# Reading the interface of an antibody Fv with a DUF1145 protein

The target was a DUF1145 domain-containing protein: MKALVGVGKCLVGLFWFGEVLNLFQVWPASVTTLYHFLSVVILGIHAFEAALASRLWGAQWVEPKYEKMQILVFGVFHLLALRDRQRQAVER

The starting Fv, numbered sequentially along each chain, was: VH: EVQLVQSGGGLVQPGRSLRLSCTASGFDTSKSVASWVRQAPGKGLEWVGFIKRKEDGYTTEYAASVKGRFTISRDDSKSIAYLQMNSLKTEDTAVYYCTRLYNFVFYWGQGTLVTVSS VL: DVVMTQSPLSLPVTPGEPASISCRSSQSLLEFLGIVLLDWYLQKPGQSPQLLIYLASNRFSGVPDRFSGSGSGTDFTLKISRVEAEDVGVYYCMQYSPDLYLTFGPGTKVDIK

All structures and effects on binding were computed, not measured.

## VH CDR1 and VL CDR2

The first mutant, VH Lys31→Tyr/VL Ser61→Asn, was predicted to bind worse than the starting design, which remained the reference. VH Lys31 had rested against target Val62 and formed a salt bridge with Glu63, while VL Ser61 had hydrogen-bonded to target Glu91. The mutant could not be placed reliably, leaving its contacts and the responsible change unknown.

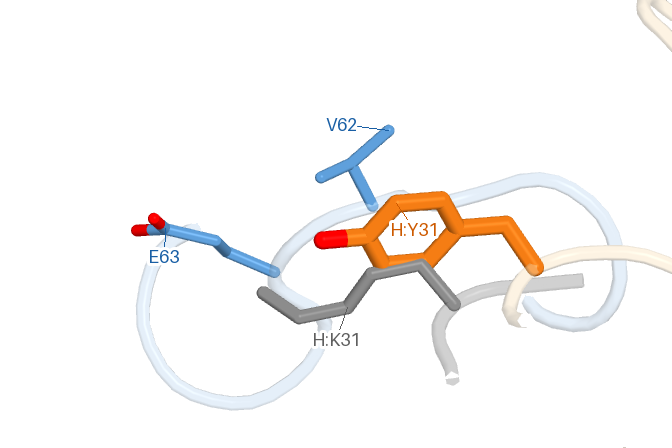
VH Lys31→Tyr near target Val62 and Glu63, with the old side chain gray, the new one orange and target residues blue. Here and below, any dashes link polar atoms that lie close in one sampled model; only those that persist from model to model count as bonds in the text.

## VH CDR3 and the VL loops

With VH Leu101→Trp/VH Tyr102→His/VL Leu33→Asp/VL Ile35→Val, the modelled grip was far worse. The original VH pair had touched target Gln60 and Val62, and both VL residues had covered target Trp57. No dependable structure emerged, but burying aspartate where VL Leu33 met target Trp57 and Leu79 would plausibly be costly, since charges resist leaving water.

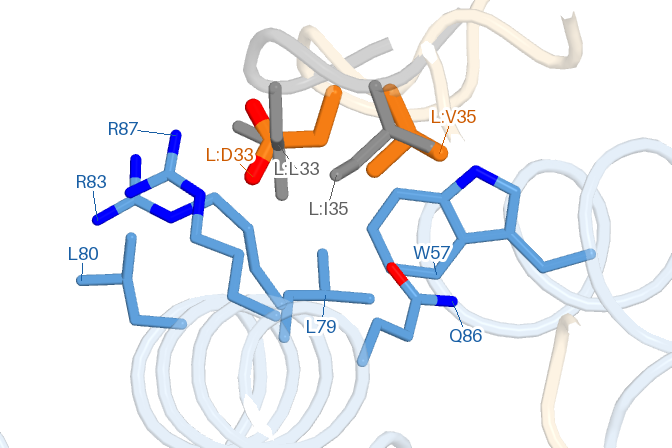
VL Leu33→Asp/VL Ile35→Val, overlaid on the earlier pose, near target Trp57, Leu79 and Arg83.

In silico, VL Asn58→Asp/VL Tyr96→Val raised affinity, and this mutant became the reference. VL Asp58 kept asparagine's contact with target Arg87 and added a salt bridge, supplying charge with almost no change in shape. VL Leu55 also settled against that arginine. VL position 96 only grazed target Gln60 before and after, making the bridge the likelier explanation, though it was not tested alone.

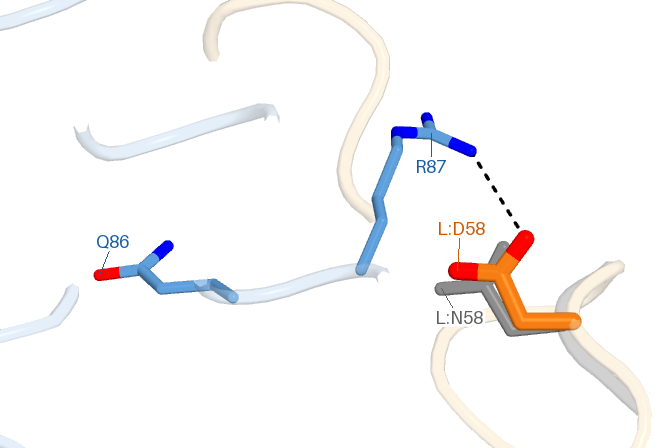
VL Asn58→Asp near target Gln86 and Arg87.

Next came VH Asn103→Ile/VH Phe104→Trp/VL Ile35→Phe/VL Asp58→Glu, predicted to be far looser than the reference. VH Asn103 had touched target Val62, VH Phe104 and VL Ile35 had shared target Trp57, and VL Asp58 had held the new bridge. Larger side chains may have crowded these sites, but the pose was too uncertain to tell.

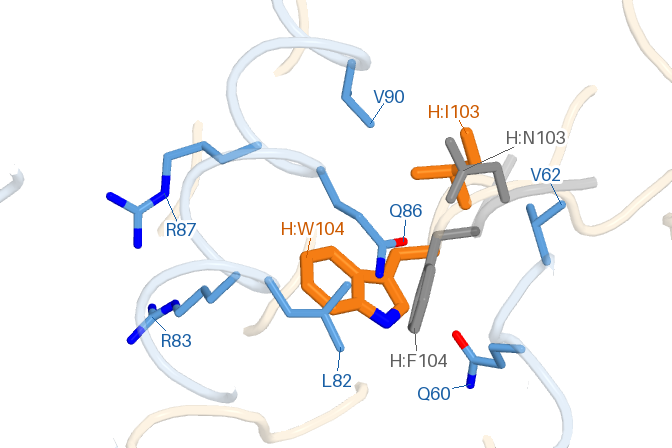
VH Asn103→Ile/VH Phe104→Trp near target Gln60, Val62 and Gln86.

## VL CDR1 and the target helices

For VH Lys31→Ile/VL Phe32→Met/VL Leu55→Glu/VL Asp58→Ile, the computed consequence was much weaker binding. VL Phe32 had spanned a hydrophobic patch of target Leu52, Ala53, Leu56, Trp57 and Leu79; methionine missed the last of these. The salt bridges from VH Lys31 and VL Asp58 disappeared, as did VH CDR3 packing against target Val62. VL Glu55 made its own bridge to target Arg87, apparently too little compensation.

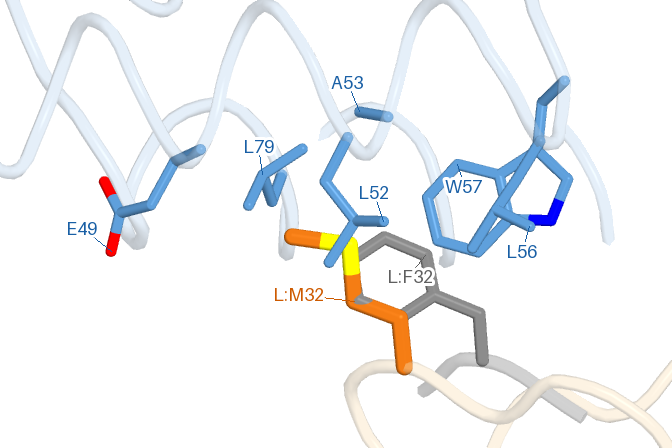
VL Phe32→Met near target Leu52, Leu56, Trp57 and Leu79.

With VH Phe104→Leu/VL Phe32→Trp/VL Gly34→Asn/VL Tyr54→Phe, the predicted hold was far weaker. VL Trp32 still covered the patch, and VL Asn34 stayed peripheral. However, VH Leu104 lost phenylalanine's contacts with target Trp57 and Trp61, and VL Phe54, lacking a hydroxyl, lost hydrogen bonds to the target backbone at Arg87 and Ala89. The missing aromatic packing was one plausible cause.

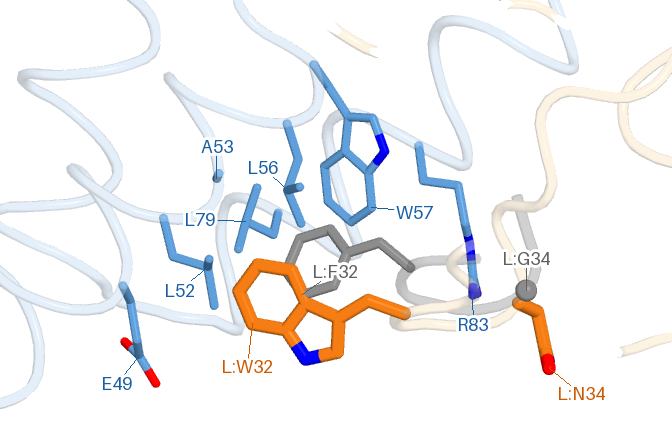
VL Phe32→Trp/VL Gly34→Asn near target Leu56, Trp57, Leu79 and Arg83.

## The CDR2 loops and their neighbours

In silico, VH Glu55→Ile/VL Arg59→Gly/VL Phe60→Trp/VL Val96→Arg increased affinity, and all four changes entered the reference. VH Ile55 extended the contact with target Pro64 to Lys65, whose long carbon chain offers hydrophobic surface. VL Arg96 hydrogen-bonded to target Gln60, which valine had hardly reached. VL Trp60 kept contact with target Val90, and VL Gly59 merely brushed it. The added packing and hydrogen bond could both have helped.

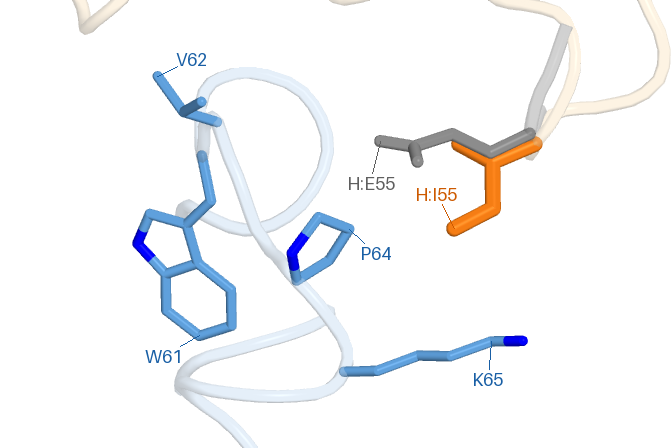
VH Glu55→Ile near target Pro64 and Lys65.

VH Arg53→Phe/VL Gly59→Gln/VL Pro98→Met was predicted to be about as tight as the reference and was not kept. VH Phe53 gave up arginine's hydrogen bonds to the target backbone at Gly58 and Trp61, while the VL contacts stayed alike. Those bonds seemed dispensable, perhaps because water could replace them.

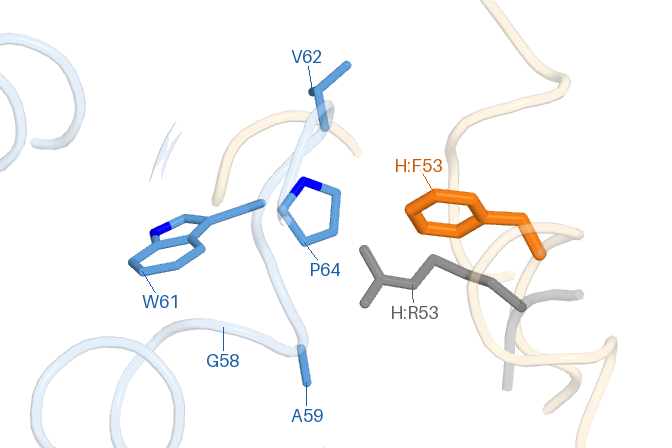
VH Arg53→Phe near target Gly58, Ala59 and Trp61.

For VL Gly34→Arg/VL Ile35→Arg, computed binding held roughly steady, and the reference stayed. VL Arg34 lost glycine's backbone bond to target Arg87 and lay against the like-charged target Arg83. VL Arg35 retained packing on target Trp57 and bonded to the backbone of target Arg83. Gains and penalties may have cancelled.

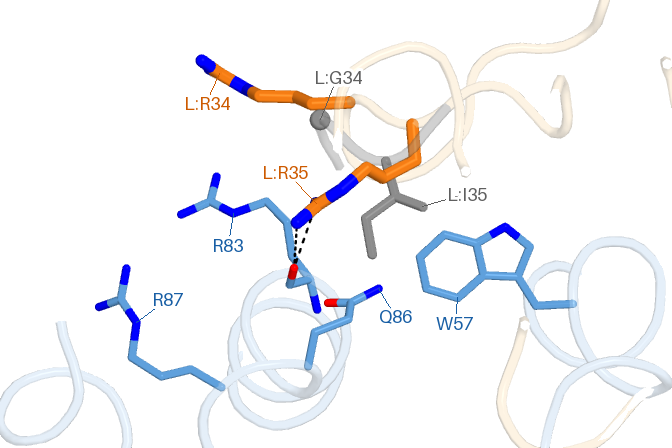
VL Gly34→Arg/VL Ile35→Arg near target Trp57, Arg83 and Arg87.

With VH Lys31→Leu/VH Arg53→Pro/VL Ser57→Arg, the modelled grip was about the same, and nothing was carried forward. VH Leu31 still touched target Val62 but could not bridge to Glu63. VH Pro53 and VL Arg57 made no lasting contacts, dropping hydrogen bonds to target Gly58, Trp61 and Arg87. These polar links apparently contributed little net stability here.

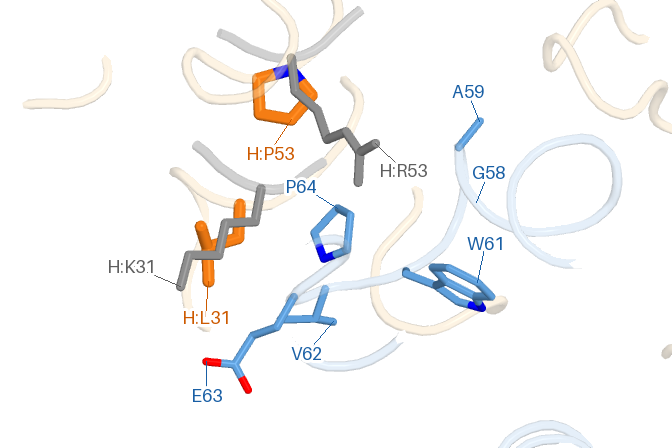
VH Lys31→Leu/VH Arg53→Pro near target Gly58, Val62 and Glu63.

## Around target Trp57 and Gln60

In silico, VH Leu101→Phe/VH Phe104→Thr/VL Leu37→Asn/VL Ser61→Gly lowered affinity. The small VH Thr104 kept target Gln86 but lost Trp57 and Gln60, and VL Gly61 lost target Glu91. VH Phe101 stayed on target Gln60. VL Asn37 gained contacts with target Trp57 and Gln60, which seemingly could not replace the lost packing.

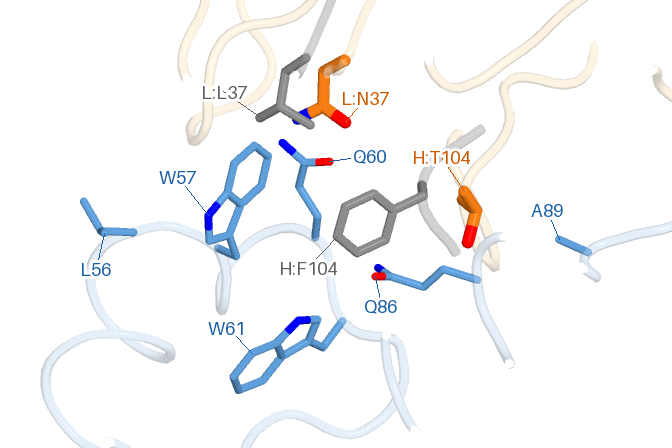
VH Phe104→Thr/VL Leu37→Asn near target Trp57, Gln60 and Gln86.

Then came VL Leu30→Asn/VL Leu33→Lys/VL Leu55→Arg/VL Leu100→Tyr, predicted to be far looser. VL Leu33 had lain against target Trp57, Leu79 and Arg83, VL Leu55 against target Arg87, and VL Leu100 against target Ala59 and Gln60. Replacing nonpolar packing with positive charges beside arginines was a plausible penalty, though no trustworthy pose confirmed it.

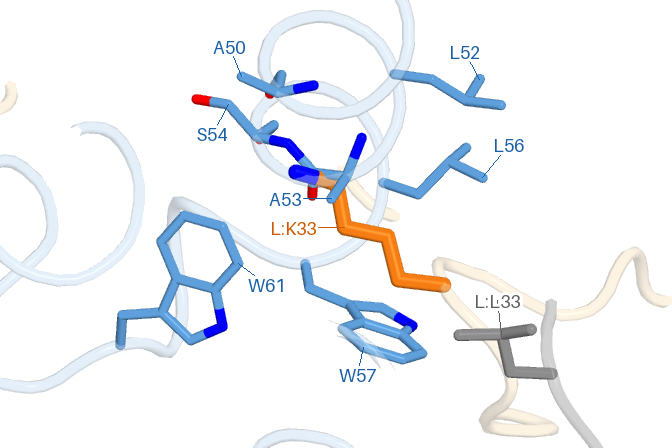
VL Leu33→Lys, overlaid on the earlier pose, with target Ala53, Leu56 and Trp57.

## The target's C-terminal end and adjoining helix

For VL Leu29→Ile/VL Tyr54→His/VL Leu100→Pro, computed binding improved, giving a new reference. The changed residues' own contacts did not explain this. VL position 29 remained off the target, VL His54 lost tyrosine's bond to the backbone of target Gln86, and VL Pro100 kept only target Ala59. Elsewhere, backbone hydrogen bonds appeared between VH Val2 and target Arg92, and between VH Asn103 and target Gln60, suggesting that the target had settled differently.

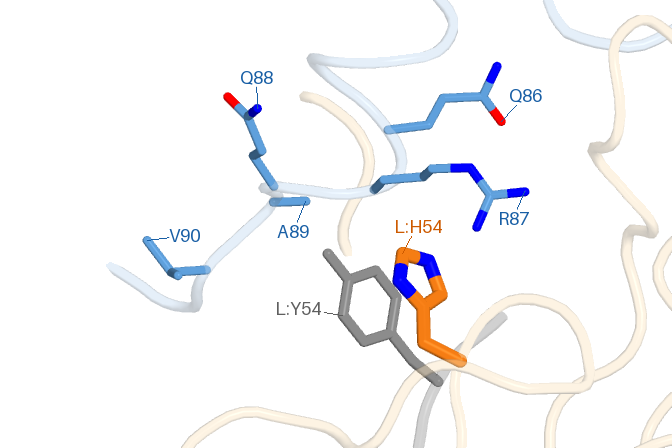
VL Tyr54→His near target Gln86, Arg87 and Ala89.

With VH Tyr102→Phe/VL Leu55→Phe, the predicted grip weakened. VH Phe102 still met target Val62, but VL Phe55 kept only target Gln86, losing Arg87. Contacts from VH Val2 and VH Tyr107 to the target's Glu91–Arg92 tail also vanished. The bulkier VL side chain may have displaced this end of the target.

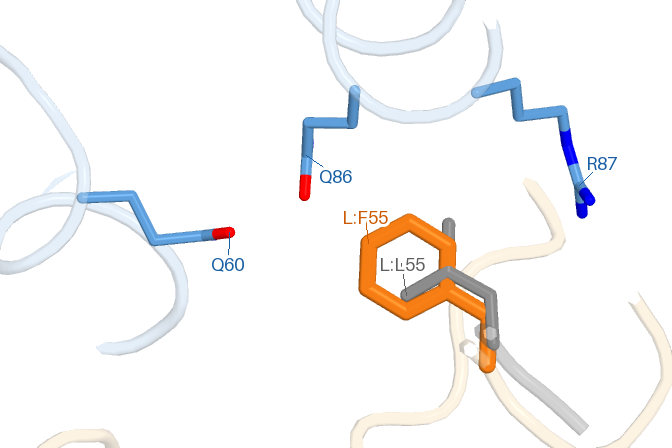
VL Leu55→Phe near target Gln86 and Arg87.

In silico, VL Phe32→Pro/VL Ile35→Phe/VL Asp58→Ser/VL Ser97→Glu reduced affinity. VL Pro32 left the hydrophobic patch, VL Ser58 lost the bridge to target Arg87, and the same tail contacts disappeared. VL Phe35 covered target Trp57, Leu79 and Leu82, and VL Glu97 hydrogen-bonded to that tryptophan, perhaps offsetting part of the loss.

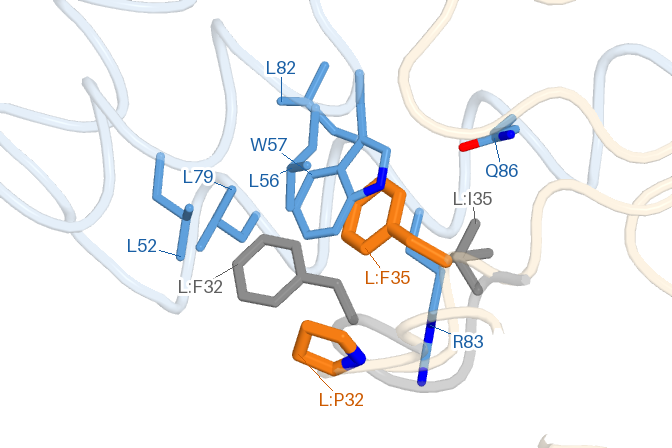
VL Phe32→Pro/VL Ile35→Phe near target Leu56, Trp57, Leu79 and Leu82.

## The whole interface

The best design, predicted to bind far better than the start, combined VH Glu55→Ile/VL Leu29→Ile/VL Tyr54→His/VL Asn58→Asp/VL Arg59→Gly/VL Phe60→Trp/VL Tyr96→Arg/VL Leu100→Pro.

Its sequence was: VH: EVQLVQSGGGLVQPGRSLRLSCTASGFDTSKSVASWVRQAPGKGLEWVGFIKRKIDGYTTEYAASVKGRFTISRDDSKSIAYLQMNSLKTEDTAVYYCTRLYNFVFYWGQGTLVTVSS VL: DVVMTQSPLSLPVTPGEPASISCRSSQSILEFLGIVLLDWYLQKPGQSPQLLIHLASDGWSGVPDRFSGSGSGTDFTLKISRVEAEDVGVYYCMQRSPDPYLTFGPGTKVDIK

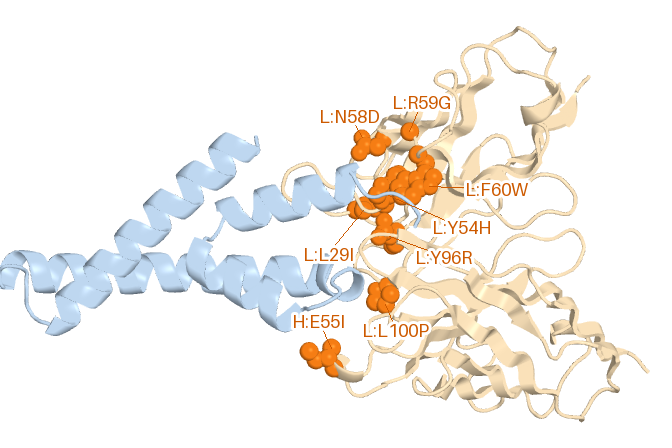
The final complex, with the target pale blue, the binder pale orange and side chains differing from the start as orange spheres.

Because changes always came in groups, the preferences at single positions remained inferences. The predictions favored hydrophobic cover around target Trp57 and Leu79, supplied by VL Phe32 and VL Leu33, and phenylalanine at VH 104 against target Gln60, Trp61 and Gln86. At target Arg87, they favored a short acidic partner, VL Asp58, alongside aliphatic VL Leu55. Nonpolar packing by VH Ile55 and VL Trp60, and backbone bonds to target Gln60 and Arg92, completed the preferred interface.

The polar contacts of VH Lys31 and VH Arg53 looked replaceable, and arginines at VL 34 and 35 were tolerated together. The predictions disfavored mutants that put charge at VL 33 or replaced VH Phe104, VL Phe32, VL Leu55 or VL Asp58.